# Antibody replacements against an oyster C-type lectin domain

A phenylalanine sits in a surface loop of the target, between a glycine and a glutamate, offering an aromatic ring among mostly polar neighbours. The target is a C-type lectin domain-containing protein from oysters (Ostreidae), and the binder is an antibody Fv. Every structure here, and every gain, loss or tie, is computed rather than measured.

Target sequence: MSLLRTFNDSRTFCSSLSPPAYVIEVQSQAENDWLLELTATLCEAPNKYWLNGYDTDNSGTFTWINGQNQTTYTNWHTGQPDDFYGIGSEKCIVSSTGFEGVWVDIQCTESRPVVCERNV

Starting binder: VH: QVQLQQSGPRLVRPSQTLSLTCAISGDSITSRLVAWNWIRQSPSRGLEWLGYTRVGIIQRNDYAVSVKSRITVNPDTSRNQFTLQLNSVTPEDTALYYCARSENPSYLAYWGQGTLVTVSS VL: QSALTQPASVSGSPGQSITISCTGTSSDVYYYLGGSWYQQHPDKAPKVLLYYVDKRSSGVSSRFSGSKSGNTASLTISGLQAEDQADYHCSSYTDDDRHVFGGGTKLTVL

A model of the two together, with the target as the first chain:
Amino acid sequence: MSLLRTFNDSRTFCSSLSPPAYVIEVQSQAENDWLLELTATLCEAPNKYWLNGYDTDNSGTFTWINGQNQTTYTNWHTGQPDDFYGIGSEKCIVSSTGFEGVWVDIQCTESRPVVCERNV
Amino acid sequence: QVQLQQSGPRLVRPSQTLSLTCAISGDSITSRLVAWNWIRQSPSRGLEWLGYTRVGIIQRNDYAVSVKSRITVNPDTSRNQFTLQLNSVTPEDTALYYCARSENPSYLAYWGQGTLVTVSS
Amino acid sequence: QSALTQPASVSGSPGQSITISCTGTSSDVYYYLGGSWYQQHPDKAPKVLLYYVDKRSSGVSSRFSGSKSGNTASLTISGLQAEDQADYHCSSYTDDDRHVFGGGTKLTVL
């Protein structure tokens, strides 16, 4: 079973790997499909995995932390992002791997599993 | 216009397997962002969600904890239908069984007509 | 044993407004956008009235409205009519991608 971490602890975990990595950024349908296939091989229930994006300027929009270019690809759950706990709460993103990898915004202090990736 | 038509036996003996079928018209079982659910209803427990199958990029199934050890929901893409199998039934499994399609997938928009299944000797 | 608690029954007279509550027993029950509401007449399958707390399904009268406060969702029926007499069920889609229902509320129109 994968360890559950807050978003910030997940960033620290990925960056502490050798060589260093970062929390997954899903910038294409192909990468979404890869995440679904990877998580399908785990022996655990479908889950919600941290993505490496958040609202960096409190505008209610999300950007990728590590990506050099912000792509137009999105996979939001219908009605998301909704800022469920109000504007000004930290807004982090998870992929719902149990439902086609759709994105949901949540509080960054929740505990979720993470997939780390590296540039190749 | 999505329609769900249920079929299956109405009487099952204890310890046997309850099997029901839900045929889909007006939609495909492979439609994205939906799930195909079974729900049951009894006077003592009200509505009780049992589980779903979803035929998307990767097929995913999930089940209520209360029945997880005994239930299987299977899609049949060639017949555009899905089935419920509930093993080792007891009289406590007597209920009105519904199939339903959920949307996005948080609400159950389309329901079958219901099948009353009695489990008794 | 339901994660959602509803009153067993409510009643009202024609023209009145009534409210049915639905309270979650833990915070993860209402993780996504709150809950949904279903109307069920005798011998009929449930029919979705509201989803995402307050969004009306197609063809549902504006007399039906929804709200939430904390872990409690509410269905309000204004201008009560005889045909509103039915069972009403709340439901939520939980954080682990499962559905839960309340115990149901029987509405009697006096």

Heavy-chain residues carry the prefix H:, light-chain residues L:, and target residues none. Numbering is sequential along each chain. The parent is the best design so far.

At the start, H:L33, H:R54 and H:P105 surround that phenylalanine, F99. H:I57 and H:I58 lean on the helix bearing L36, while L:D95 and L:D97 pair with R112 and K48, respectively.

## 1. Position H:105

Assuming the binder acquires P to F at position H:105, the complex is predicted to be less stable. The CDR-H3 proline rests against F99. The new design has no reliable pose, so crowding and lost loop rigidity are only possible explanations. The parent stays.

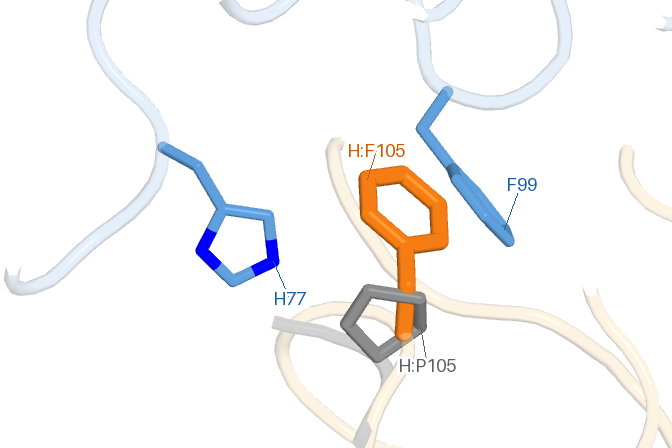
P to F at H:105 near H77 and F99, with the old side chain gray, the new one orange and target residues blue. Dashes in these pictures mark polar contacts in a single prediction; some don't hold up in repeat predictions, and the text doesn't count them.

## 2. Position H:104

Per the model, binding after N to F at position H:104 moves downward. This CDR-H3 asparagine hydrogen-bonds to T78 and, through its backbone, to H77. A phenyl ring cannot replace the side-chain bond, which may explain the loss, though its placement is uncertain. Asparagine is retained.

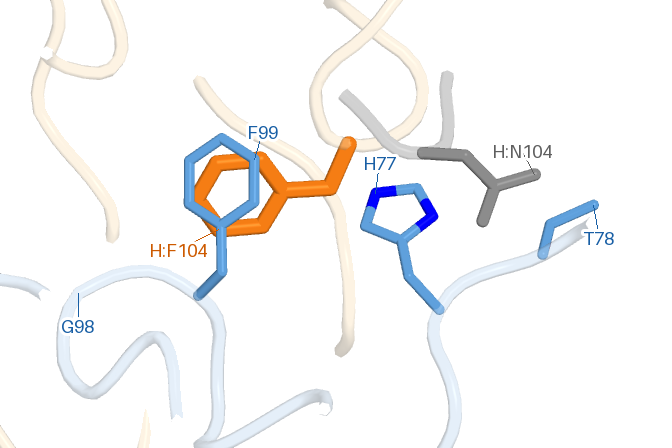
N to F at H:104, with H77, T78, G98 and F99.

## 3. Positions H:60 and L:31

R to Y at position H:60 and Y to R at position L:31 are evaluated together, and the predicted effect on binding is neutral. In CDR-H2, the tyrosine keeps contact with G98 but gives up P46 and the bond to the T97 backbone. In CDR-L1, arginine turns a hydrogen bond with E110 into a salt bridge, but approaches the like-charged R112. Gains and costs may cancel, and neither replacement is kept.

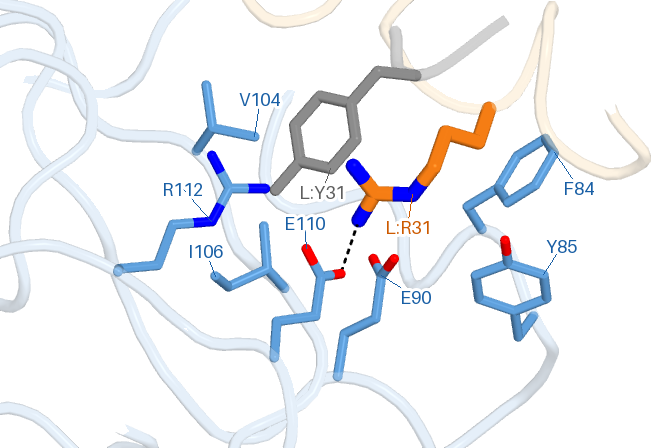
Y to R at L:31, with target residues including F84, Y85, E110 and R112.

## 4. Positions L:30 and L:97

With Y to V at position L:30 and D to G at position L:97, the complex is expected to be less stable. The CDR-L1 tyrosine only grazes F84, whereas the CDR-L3 aspartate forms a salt bridge with K48. Losing that charge is a plausible cause, but the replacements come together and yield no dependable pose. Both are dropped.

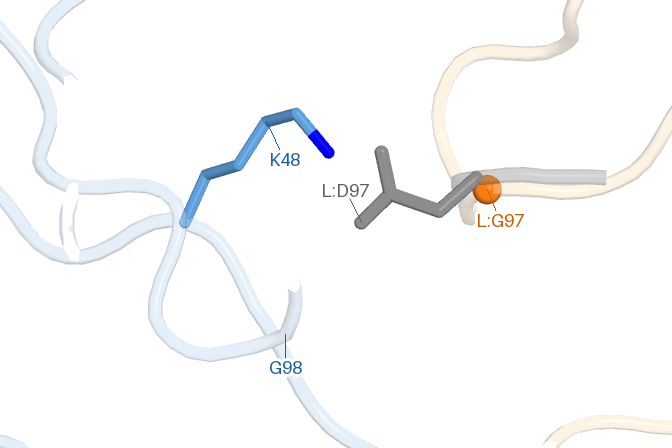
D to G at L:97, laid onto the parent's pose beside K48 and G98.

## 5. Position H:54

Modelled binding after R to N at position H:54 moves upward. The CDR-H2 arginine has a salt bridge to E100 and a hydrogen bond to the G98 backbone. Asparagine stays against F99 and hydrogen-bonds to E100, while H:Y52 takes over the G98 bond. H:I57 also reaches E100, and H:I58 reaches L36. The shorter side chain may let its neighbours settle closer. This design becomes the parent.

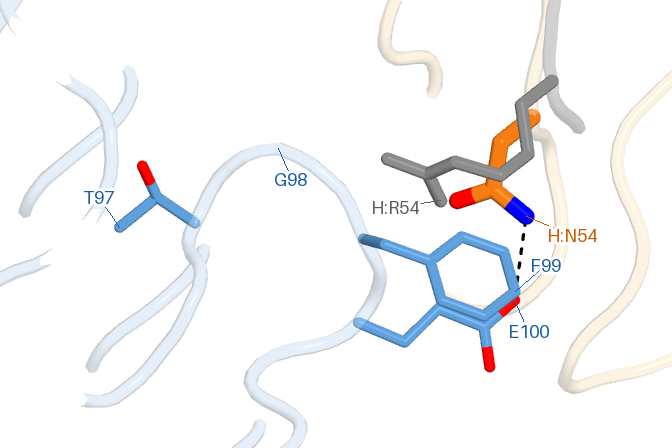
R to N at H:54, with T97, G98, F99 and E100.

## 6. Position L:97

For D to E at position L:97, the computed verdict on binding is favorable. Both acids form a salt bridge with K48, so the contact changes lie elsewhere. H:R60 gains a hydrogen bond to T39 and touches A40 and T97, while other contacts lapse, including the bond from L:Y52 to the T78 backbone. The extra methylene may let the Fv shift while preserving the charge pair. L:E97 joins H:N54 in the parent.

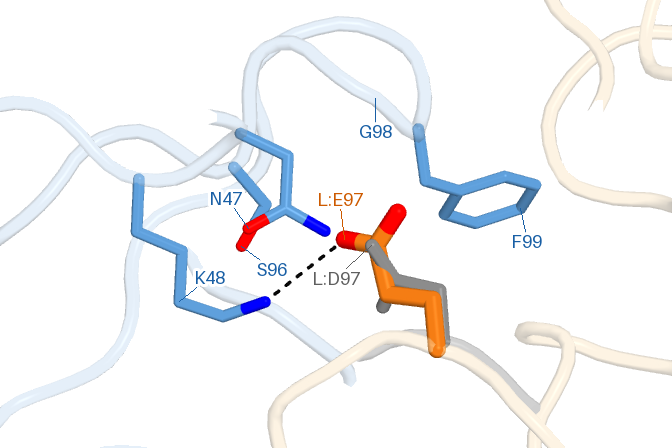
D to E at L:97, with N47, K48, S96, G98 and F99.

## 7. Position H:58

Given I to D at position H:58, the complex is predicted to be far less stable. This CDR-H2 isoleucine lies against L36 and E37 on the helix. No trustworthy pose emerges for aspartate, but a carboxylate would probably suit neither the hydrophobic leucine nor the negative glutamate. Isoleucine stays.

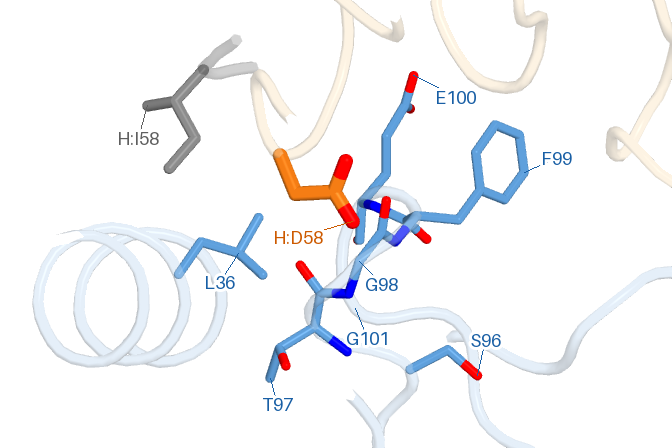
I to D at H:58, laid onto the parent's pose, with L36 and the stretch from S96 to G101.

## 8. Positions H:54 and L:97

After N to H at position H:54 and E to D at position L:97, predicted binding falls relative to the parent. Histidine still hydrogen-bonds to E100, and aspartate still pairs with K48. Nearby, however, the bonds from H:Y52 to G98 and from the H:L33 backbone to E100 disappear. This design alone cannot apportion the loss, and the parent is unchanged.

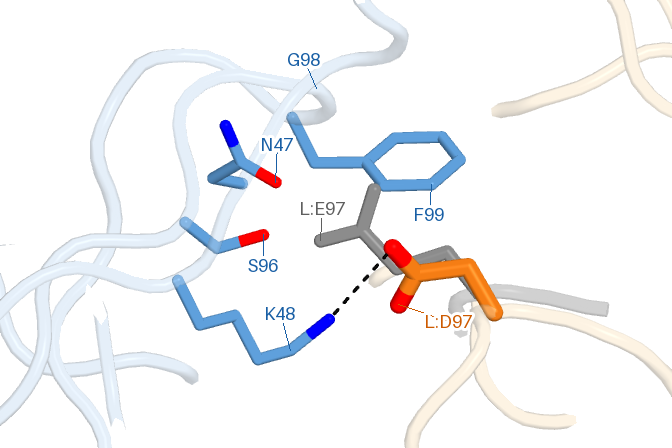
E to D at L:97, with N47, K48, S96, G98 and F99.

## 9. Position H:54

N to H at position H:54 is evaluated alone, and the prediction for binding is unfavorable. Its contacts with F99 and E100 persist, yet H:Y52 and H:L33 lose the same hydrogen bonds as in design 8. Histidine is therefore enough to cause a loss. Since arginine also fares worse than asparagine, the position seems to prefer a compact side chain. H:N54 remains.

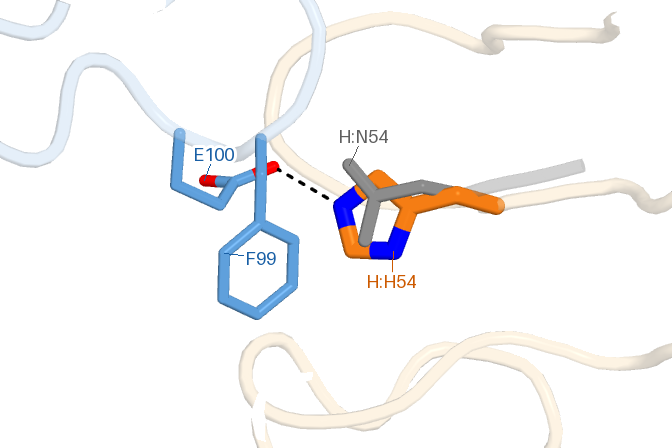
N to H at H:54, beside F99 and E100.

## 10. Positions H:35 and H:57

If the binder takes A to W at position H:35 and I to F at position H:57, the modelled complex is less stable. The CDR-H1 tryptophan presses on F99, which alanine only brushes. The CDR-H2 phenylalanine keeps L36 but trades E100 for D33. H:Y52 again loses its G98 bond, suggesting that added bulk displaces neighbours, though neither replacement is isolated. Both are discarded.

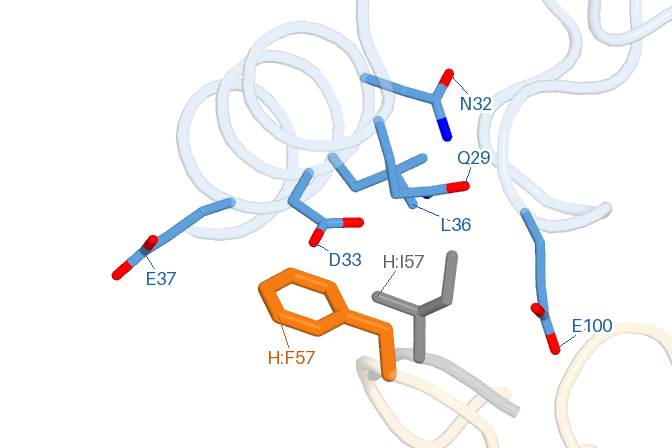
I to F at H:57, with target residues including D33, L36, E37 and E100.

## 11. Positions H:105 and L:93

Per the model, binding rises after P to F at position H:105 and Y to L at position L:93. Phenylalanine keeps proline's contact with F99 and adds E100. In CDR-L3, leucine reaches F99, where tyrosine has no lasting target contact. H:Y52 also meets F99 and L:D95 gains a salt bridge to K48, although H:N104 lets go of T78.

The same phenylalanine loses in design 1, so the smaller leucine may make room for it. The parents also differ at H:54 and L:97, however, and leucine is never tested alone. Both replacements are carried forward.

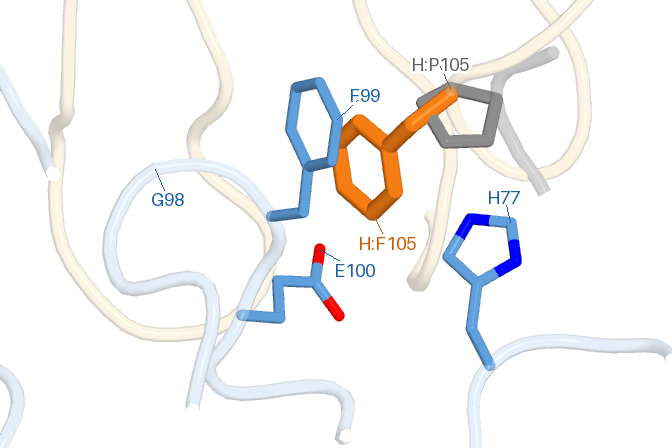
P to F at H:105, with H77, G98, F99 and E100.

## 12. Position H:34

For V to Y at position H:34, the predicted effect on binding is strongly unfavorable. The CDR-H1 valine only skims E100, and tyrosine finds no consistent partner on the target. Both H:L33 and H:N54 lose their hydrogen bonds to E100, so the large ring probably acts indirectly by reshaping the loop. Valine is kept.

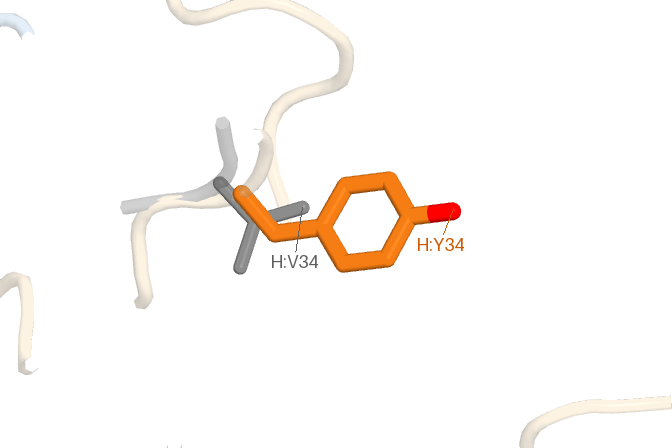
V to Y at H:34, with no target residue close enough to draw.

## 13. Position L:32

Assuming Y to H at position L:32, the complex is expected to be about as stable as before. In the parent, this CDR-L1 tyrosine touches V104 and bonds to Q80 through its backbone. Histidine lacks that bond but lies against Q80, D82, F84 and V104, apparently an even exchange. The parent stands.

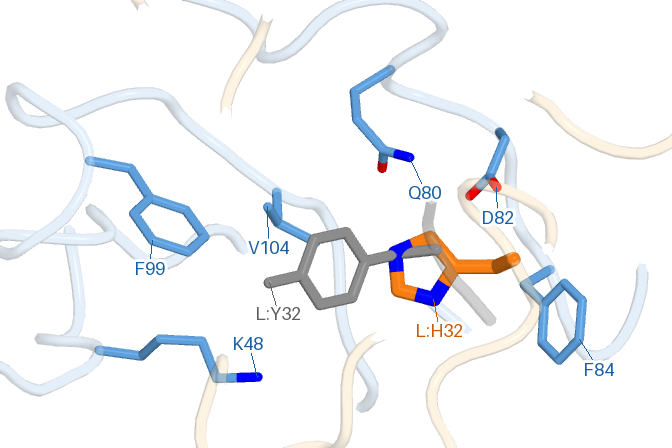
Y to H at L:32, with target residues including Q80, D82, F84 and V104.

## 14. Position L:97

Computed binding after E to R at position L:97 drops sharply. In this parent, glutamate lies against K48 and F99 and hydrogen-bonds to S96. Arginine keeps F99 but leaves K48 and S96, bonding to H77 instead. A positive charge is probably unwelcome beside K48, and the new bond does not appear to compensate. Glutamate stays.

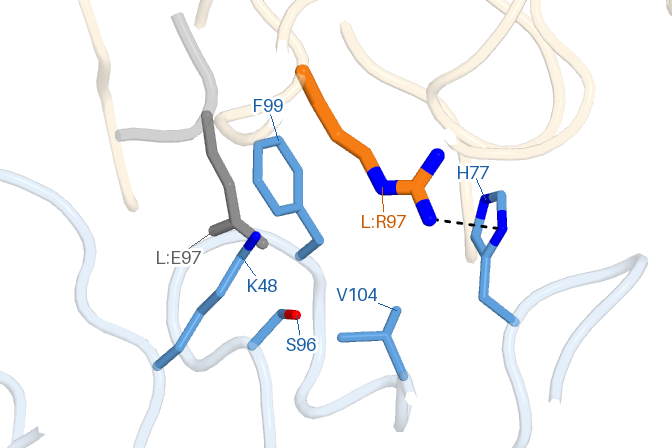
E to R at L:97, with K48, H77, S96, F99 and V104.

## What this target wants

The best overall is design 11, predicted to bind far better than the start, with moderate confidence in its interface. It carries R to N at H:54, P to F at H:105, Y to L at L:93 and D to E at L:97.

Final binder: VH: QVQLQQSGPRLVRPSQTLSLTCAISGDSITSRLVAWNWIRQSPSRGLEWLGYTNVGIIQRNDYAVSVKSRITVNPDTSRNQFTLQLNSVTPEDTALYYCARSENFSYLAYWGQGTLVTVSS VL: QSALTQPASVSGSPGQSITISCTGTSSDVYYYLGGSWYQQHPDKAPKVLLYYVDKRSSGVSSRFSGSKSGNTASLTISGLQAEDQADYHCSSLTDDERHVFGGGTKLTVL

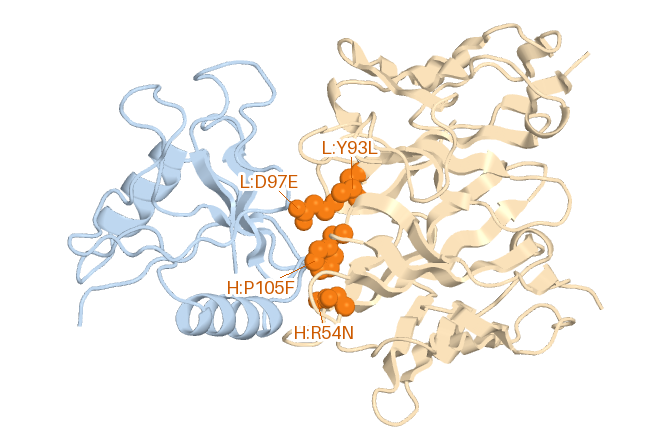
The final complex, with the target pale blue, the binder pale orange and side chains that differ from the start as orange spheres.

The predictions favor a hydrophobic collar around F99, made of H:Y52, H:F105 and L:L93, with the last two supported only as a pair. Beside it, they favor a compact, polar asparagine at H:54 bonding to E100, along with the backbone hydrogen bonds linking H:L33 to E100 and H:Y52 to G98.

Farther out, they favor hydrophobic isoleucine at H:58 against the helix, asparagine over phenylalanine at H:104, and an acid at L:97 near K48, preferably glutamate. L:32 accepts tyrosine or histidine. The changes to avoid most, judging by predicted losses, are an acid at H:58, a positive charge at L:97 and a bulky ring at H:34, even though that position scarcely meets the target.